# Fitting an antibody to an Ignicoccus PqqD family protein

A glutamate interrupts a largely greasy helical patch on our target, a PqqD family protein from Ignicoccus. Beside that patch, strands mix hydrophobic and charged side chains. The binder is an antibody Fv, with chains VH and VL, each numbered sequentially.

Target, possibly one domain of the protein: MLRAEGEVIRVEGNKALLRKGKRKFEMGLGALLLWEAFKEGATVEEVRAQIIALTGMSRDEAERIVHEFVSIGMKSGLIVAPSP

Starting design: VH: EVQLQESGPSLVKPSQTLSLTCSVTGDSIGIGFFSWIRKFPGNKLEYMGYIEEDGSPNYHPSLKSRISITRDTSKNQYYLQLNSVTTEDTATYYCASDNLRVWGAGTTVTVSS VL: DIVLTQSPATLSVTPGDSVSLSCRASQSVGFVLHWYQQKSHESPRLLIKYLLFRASGIPSRFSGSGSGTDFTLSINSVETEDFGMYFCQQRLSAPWTFGGGTKLEIK

The two are predicted to dock like this:
């Protein structure tokens, strides 16, 4: 189970501004959608299913996109694994 | 948890300035942004504006000439001033934070002679 | 300004019914569309953020759908606590605007 951390400051045009503590981030609306899908906690499988249902993309495309987003998010701290 | 409460007069005369305070408890409010929203008779909602964490305000264009949103971080308070009010400013006023996830209880302000 | 038109203005139902509330935008708002509930004598309460995502503590009988300009809030098996006003809001383009609301009332 993974969880998104941080807050959305606002959406400007085709991008979103987020913060976590004093750090600020800019992301596209697609990434914002993925981030929000994890906000209350979710598995990669659950988010992949939501993305397929929303967009109609293939399972392989959804898996690649979600894994890439999670990898980047965990490195930046916007996506976290649960504490013990 | 974060809680918000509006306070100020319930009756204001036309041409006067409406001044409201939003008191915040449960966390420091120096991070994020804080909004004022009002609800008119007839259930119409209007987003009035917000103040950013650096103190920069942003206002609805129709209100820009008469609105001021400010804060005092040492008191954990945000403020609304609306100048030159008319009876059309009669509404319930709400403060809110966290992209409108957390709302105050609201305070009803009547503008009347 | 982006105008959000909600319909119907009033929806009268019996508890246990399933209902859909409509919000139509005058121009595309993408998925940056939120839903709020306001019961009598209460503050608005965030239900659904970004088209799809229930806010914390919101029952699963609430769901959002749609795209671009046409949006729907669905309530499966309405409960007595669900009666009140429902508003949509867009936050893609300033000034951020609300719809006119739909009143959900007991039949």
């Amino acid at each position: 189970m993974l969880r998104a951390e941080g807050e959305v400051i606002r959406v400007e045009g085709n991008k979103a501004l987020l913060r976590k503590g004093k750090r600020k981030f800019e992301m596209g609306l697609g990434a914002l959608l993925l981030w929000e899908a994890f906000k209350e906690g979710a598995t990669v499988e659950e988010v992949r299913a939501q993305i397929i249902a929303l967009t109609g993309m293939s399972r392989d495309e959804a898996e690649r996109i979600v894994h890439e987003f999670v990898s980047i998010g965990m490195k930046s701290g916007l996506i976290v694994a649960p504490s013990p | 948890e974060v809680q918000l409460q509006e306070s100020g007069p319930s009756l204001v005369k036309p041409s006067q300035t409406l001044s409201l305070t939003c008191s915040v408890t449960g966390d420091s409010i120096g991070i994020g942004f804080f909004s004022w929203i009002r609800k008119f008779p007839g259930n119409k909602l209007e987003y009035m504006g917000y103040i950013e964490e650096d103190g920069s305000p942003n206002y609805h264009p129709s209100l820009k000439s008469r609105i001021s949103i400010t804060r005092d971080t040492s008191k954990n308070q945000y403020y609304l001033q609306l100048n030159s009010v008319t009876t059309e400013d009669t509404a319930t006023y709400y403060c809110a934070s966290d992209n409108l996830r957390v709302w105050g209880a609201g305070t009803t302000v009547t503008v009347s002679s | 300004d982006i105008v959000l038109t909600q319909s119907p203005a009033t929806l009268s139902v019996t508890p246990g019914d399933s209902v859909s509330l409509s919000c139509r935008a005058s121009q595309s708002v993408g998925f940056v569309l939120h839903w709020y509930q306001q019961k009598s004598h209460e503050s608005p309460r965030l239900l659904i953020k970004y088209l799809l995502f229930r806010a914390s503590g919101i029952p699963s009988r609430f769901s959002g759908s749609g795209s671009g300009t046409d949006f729907t809030l669905s309530i499966n098996s309405v409960e007595t606590e669900d009666f009140g006003m429902y508003f949509c809001q867009q936050r893609l383009s300033a000034p951020w605007t609300f719809g006119g609301g739909t009143k959900l009332e007991i039949k």

All structures and outcomes here are model predictions, and none comes from an experiment.

At the start, VL F31, Y50 and F53 cover the target's helical patch around L32 and L33, while VL K49 pairs with that glutamate, E36. On the strands, VH E52 forms a salt bridge with target R10, and VH N99 hydrogen-bonds to the backbone of target V8.

A script chooses the swaps. Each trial modifies, and is compared with, the best design so far: the incumbent.

## Trial 1: VH E to D at position 53

The swap ranks better and is kept. In CDR-H2, the glutamate only grazes target R19 and K24, whereas the shorter aspartate forms a salt bridge with K24. The same charge, better placed, probably explains the gain. VH D98 also loses a close approach to the like-charged target E7.

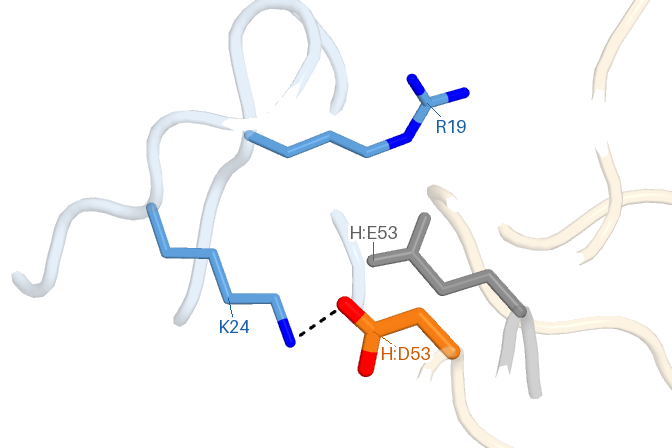
VH E to D at position 53 beside target R19 and K24, with the old side chain gray, the new one orange and target residues blue. Each close-up shows one of several predicted models, with close polar atoms joined by dashes; a bond that most other predictions lack is treated as absent in the text.

## Trial 2: VH G to D at position 32

Predicted binding is weaker, so the incumbent stays. This CDR-H1 glycine hardly reaches target R19. Aspartate makes a salt bridge with it but also sits near target E7, and repulsion or lost backbone freedom may outweigh the new pairing.

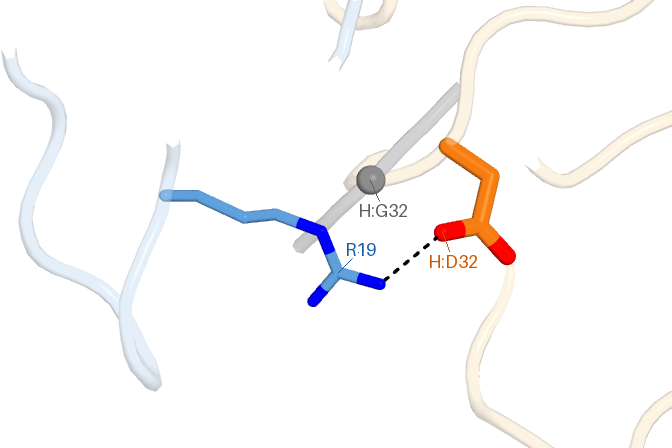
VH G to D at position 32, with target R19.

## Trial 3: VH F to Y at position 33; VL F to V at 53 and L to Y at 92

This design ranks far worse and yields no reliable pose. Previously, VH F33 rested on target I9, and VL F53 covered target L33, E36 and A37. Valine offers much less covering surface, but the three swaps cannot be separated.

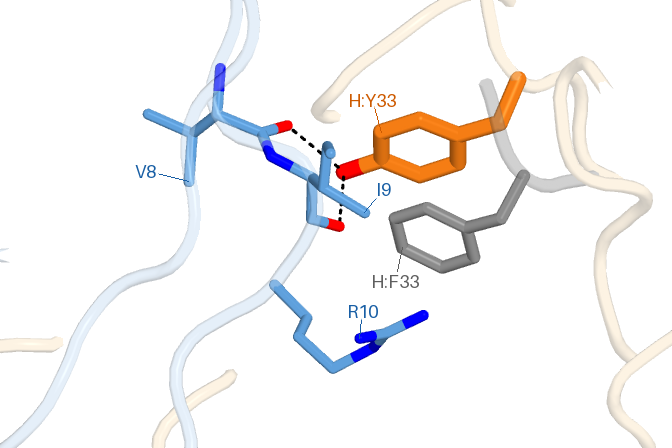
VH F to Y at position 33, with target V8, I9 and R10.

## Trial 4: VH G to R at position 32 and Y to T at 50; VL F to L at 31

Predicted affinity falls sharply, and the binder cannot be placed with confidence. The swaps remove the VL F31 ring from target L29, L32 and L33, shrink a side chain near target R10, and put a positive charge where glycine bordered target R19. Any could contribute.

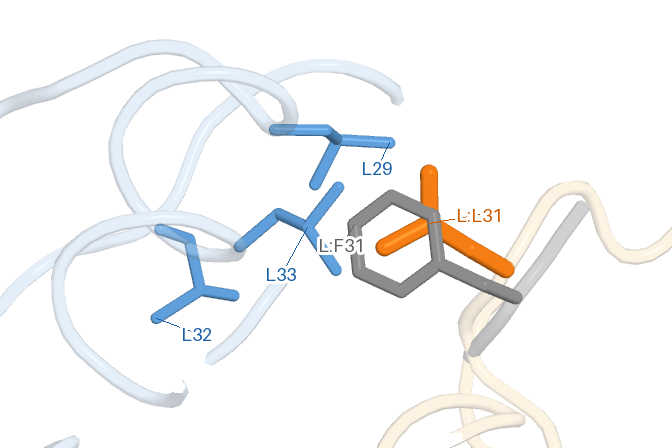
VL F to L at position 31, with target L29, L32 and L33.

## Trial 5: VH G to D at position 32; VL L to Y at 92

The pair underperforms in silico. VH D32 only skims target R19, which pairs with VH D53 instead. In CDR-L3, tyrosine settles against target G13, which leucine merely brushed. These contacts do not explain the decline.

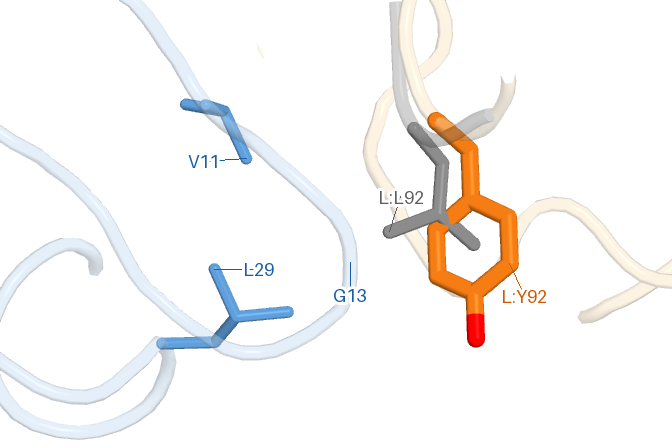
VL L to Y at position 92, with target V11, G13 and L29.

## Trial 6: VL G to S at position 30, L to V at 52 and S to D at 93

The trio ranks better and becomes the incumbent. VL V52 preserves leucine's hydrophobic contact with target L54 using a smaller side chain. VL S30 gains a faint touch on target L29, and VL position 93 still has no lasting contact. So little changes that the cause is unclear.

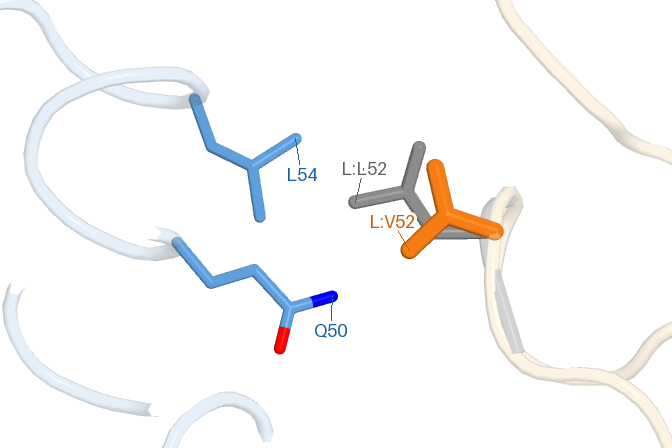
VL L to V at position 52, with target Q50 and L54.

## Trial 7: VL Y to M at position 50, F to M at 53 and L to Y at 92

Predicted binding is much weaker. Both CDR-L2 methionines still reach the target helix, but the pose shifts and VH D53 trades target K24 for R19. VL Y92 gains hydrogen bonds to target G13 and N14. Flexible chains may brace the helix less well than rings, though neither swap is tested alone.

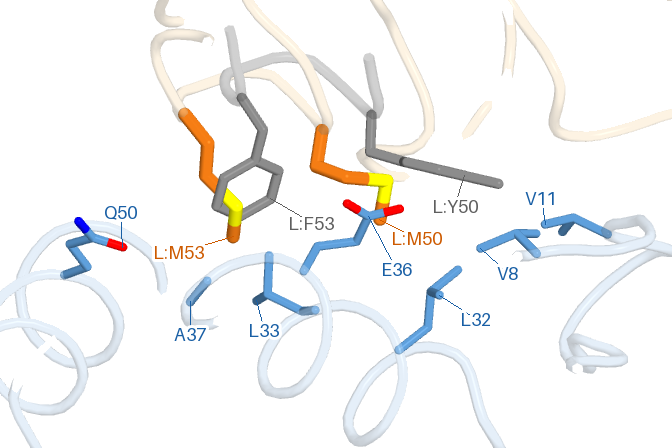
VL Y to M at position 50 and F to M at 53, with target V8, V11, L32, L33, E36, A37 and Q50.

## Trial 8: VH Y to K at position 50; VL F to Y at 53

The result ranks far worse. VL Y53 keeps phenylalanine's packing and adds a hydrogen bond to the backbone of target L33. Yet the binder shifts, losing the salt bridges from VH D98 to target R19 and VH R101 to target E7. VH K50, like the tyrosine before it, only grazes target R10, where its positive charge may be unwelcome.

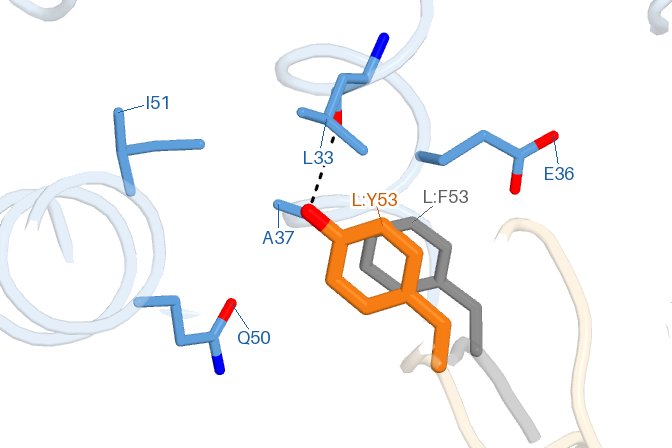
VL F to Y at position 53, with target L33, E36, A37, Q50 and I51.

## Trial 9: VH F to L at position 33; VL L to Y at 92

Predicted affinity rises, and both swaps carry forward. VH L33 maintains the hydrophobic contact with target I9. VL Y92 replaces leucine's glancing contacts with packing on target L29 and a hydrogen bond to target N14. That suits a ring with a polar tip, although earlier designs containing it fared worse, so context seems to matter.

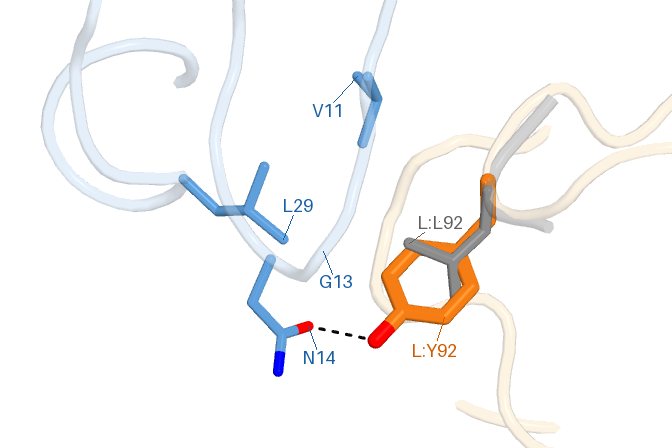
VL L to Y at position 92, with target V11, G13, N14 and L29.

## Trial 10: VL F to Y at position 31, F to L at 53 and Y to F at 92

This combination underperforms in silico. Without the hydroxyl, VL F92 loses the bond to target N14 and lies on target V11 instead of L29. VL Y31 gains hydrogen bonds to the target helix backbone but leaves L32, while VL L53 retains the ring's partners. The lost N14 bond is one plausible cost.

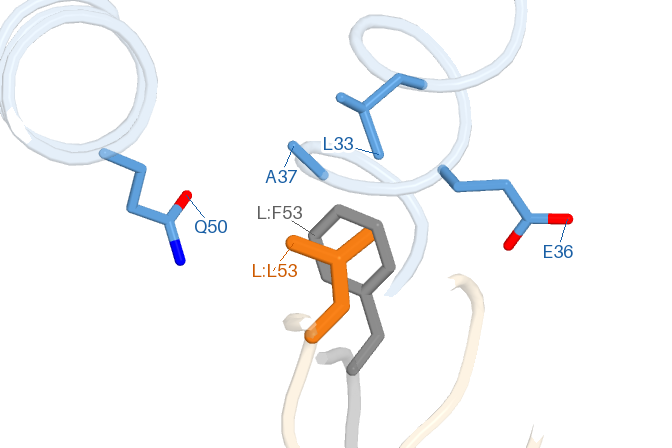
VL F to L at position 53, with target L33, E36, A37 and Q50.

## Trial 11: VH G to S at position 30 and G to D at 32; VL L to A at 51

The design outperforms the incumbent in silico and replaces it. Where glycine made only light contact, VH D32 packs against target I9 and R19 and takes over the R19 salt bridge from VH D53. VH S30 remains peripheral, and VL position 51 stays off the target. Aspartate hurt in trial 2, so its surroundings may now seat it better, or the other swaps may supply the gain.

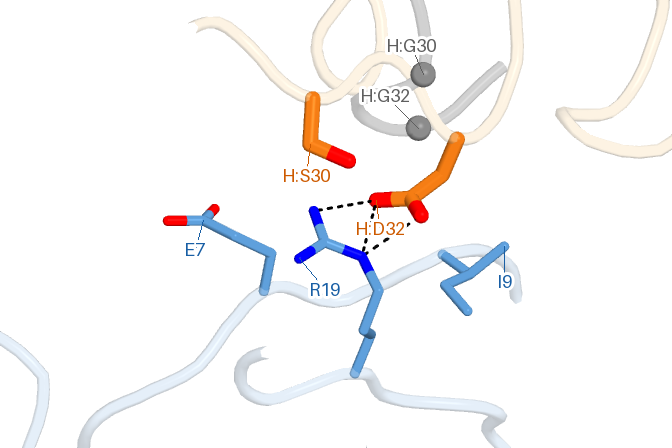
VH G to S at position 30 and G to D at 32, with target E7, I9 and R19 and the old binder overlaid on the new pose.

## Trial 12: VL Y to H at position 50, F to Y at 53 and Y to D at 92

Predicted binding is far weaker, with no trustworthy pose. VL Y50 had covered target L32 and E36, and VL Y92 had engaged target G13, N14 and L29. Smaller, more polar replacements may give up too much packing, though the added hydroxyl at VL 53 could also matter.

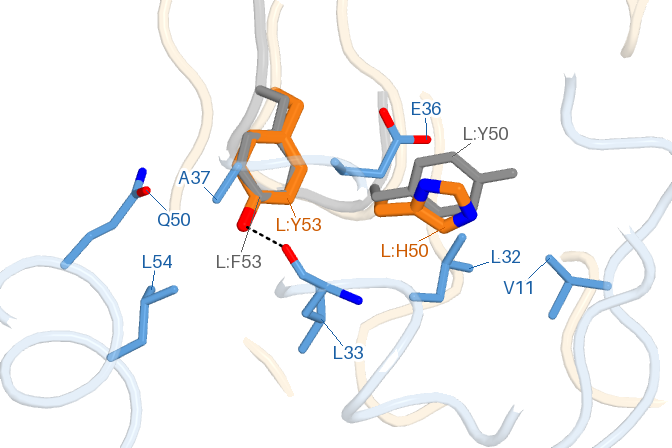
VL Y to H at position 50 and F to Y at 53, with target V11, L32, L33, E36, A37, Q50 and L54.

## Trial 13: VH D to E at position 98 and L to P at 100; VL W to Y at 96

The ranking is essentially unchanged, and the incumbent stands. In CDR-H3, VH E98 avoids aspartate's close approach to target E7, and VH position 100 remains out of contact. VL Y96 largely loses tryptophan's packing on target R10, which VH Y50 picks up. Gains and losses may cancel.

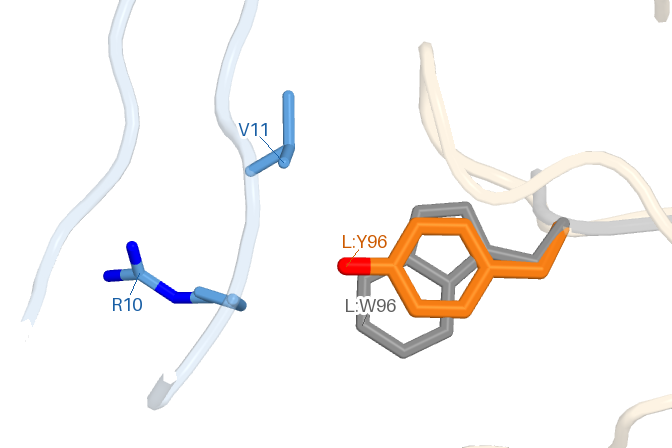
VL W to Y at position 96, with target R10 and V11.

## Trial 14: VH L to I at position 33; VL F to W at 53 and S to G at 56

Predicted affinity holds about level, so nothing is kept. The larger VL W53 extends to target Q50 and L54, and the VL G56 backbone bonds to target E40. VH I33 lies on target I9, whereas leucine had moved onto R10. Meanwhile VH D32 nears target E7, perhaps offsetting the added contacts.

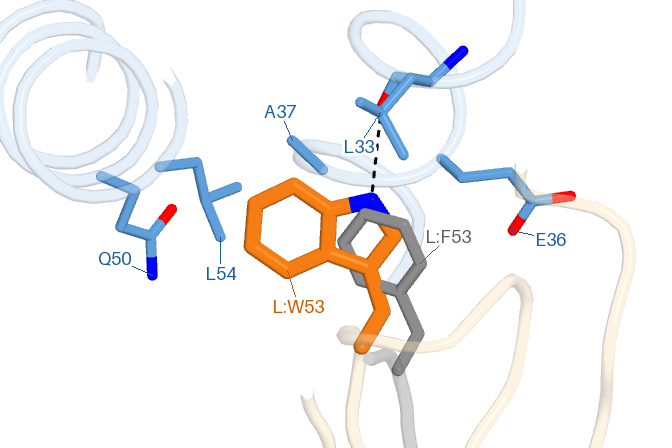
VL F to W at position 53, with target L33, E36, A37, Q50 and L54.

## Trial 15: VH D to A at position 32; VL F to I at 31 and R to Q at 91

This design ranks about the same and is set aside. VH A32 keeps the packing but loses the salt bridge to target R19, which VH S30 and D53 now engage. VL I31 still meets target L33, and VL position 91 stays marginal. Neighbors can apparently cover for the missing acid.

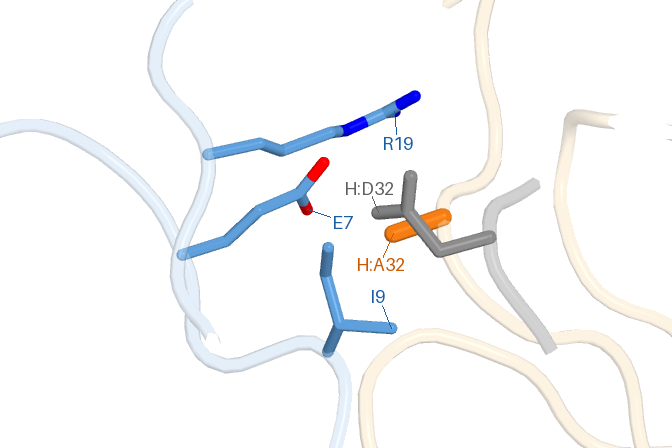
VH D to A at position 32, with target E7, I9 and R19.

## Trial 16: VH D to E at position 98 and R to Y at 101

Predicted affinity falls. Neither new side chain holds a target contact, and although the repulsion with target E7 disappears, so does the bond from VH N99 to target V8. Since VH E98 was tolerated in trial 13, losing VH R101 may disturb the loop, but that is unproven.

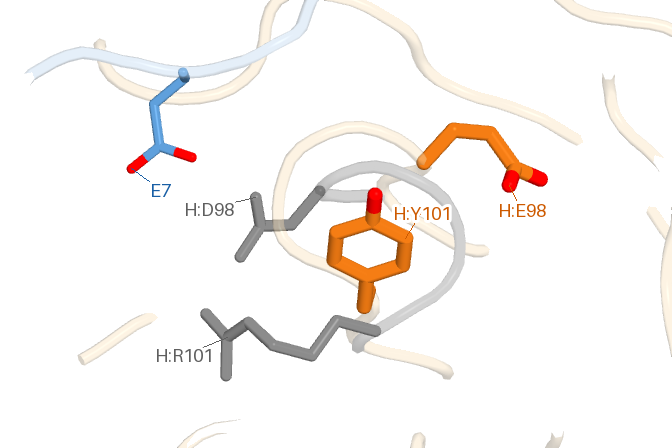
VH D to E at position 98 and R to Y at 101, with target E7.

## Trial 17: VH S to L at position 30; VL F to W at 31 and V to T at 52

These swaps rank worse. VH L30 packs on target R19, which serine only brushed, and VL W31 spreads from target L33 to L29 and G30. VL T52 puts a hydroxyl against hydrophobic L54 on the target, a possible cost, but the contacts offer no clear explanation.

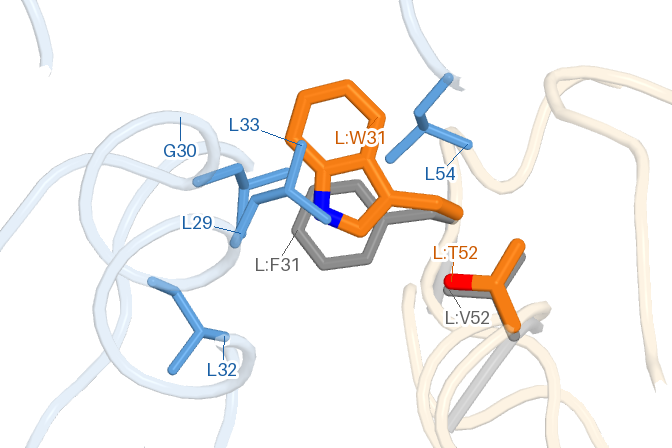
VL F to W at position 31 and V to T at 52, with target L29, G30, L32, L33 and L54.

## What this target wants

The best design is the one from trial 11, which also carries the swaps from trials 1, 6 and 9. It ranks far better than the start and has a confidently predicted interface.

Final design: VH: EVQLQESGPSLVKPSQTLSLTCSVTGDSISIDLFSWIRKFPGNKLEYMGYIEDDGSPNYHPSLKSRISITRDTSKNQYYLQLNSVTTEDTATYYCASDNLRVWGAGTTVTVSS VL: DIVLTQSPATLSVTPGDSVSLSCRASQSVSFVLHWYQQKSHESPRLLIKYAVFRASGIPSRFSGSGSGTDFTLSINSVETEDFGMYFCQQRYDAPWTFGGGTKLEIK

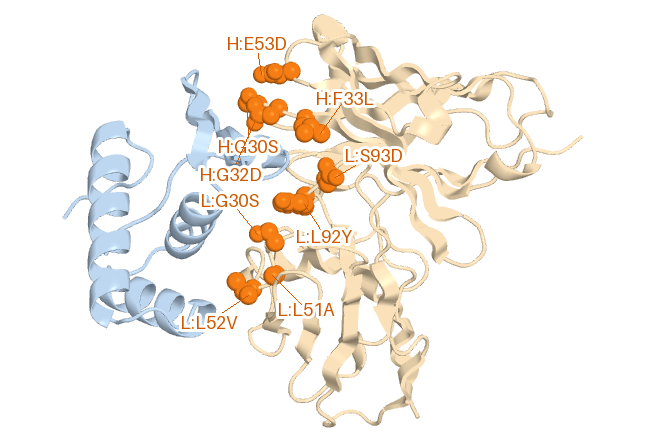
The whole final complex, with the target pale blue, the binder pale orange and side chains that differ from the start as orange spheres.

On the target's helices, the predictions favor hydrophobic cover: aromatic VL Y50 and F53 over L32, L33, E36 and A37, VL F31 on L33, and VL V52 on L54. VL K49 supplies E36 with a countercharge. At VL 92, they favor tyrosine in the final context, its ring on target G13 and L29 and its hydroxyl within reach of N14.

On the strand side, they favor acids facing the target's basic residues: VH E52 for R10, the short VH D53 for K24 and, more conditionally, VH D32 for R19. VH L33 and VL W96 pack against target R10, while VH N99 holds the backbone of target V8.

The predictions discourage replacing either chain's Y50, shrinking VL F53, or adding positive charge near target R10 and R19, although all these lessons come from combined swaps. They also give little reason to add bulk for its own sake, since designs with tryptophan at VL 31 or 53 touch more of the target without ranking better.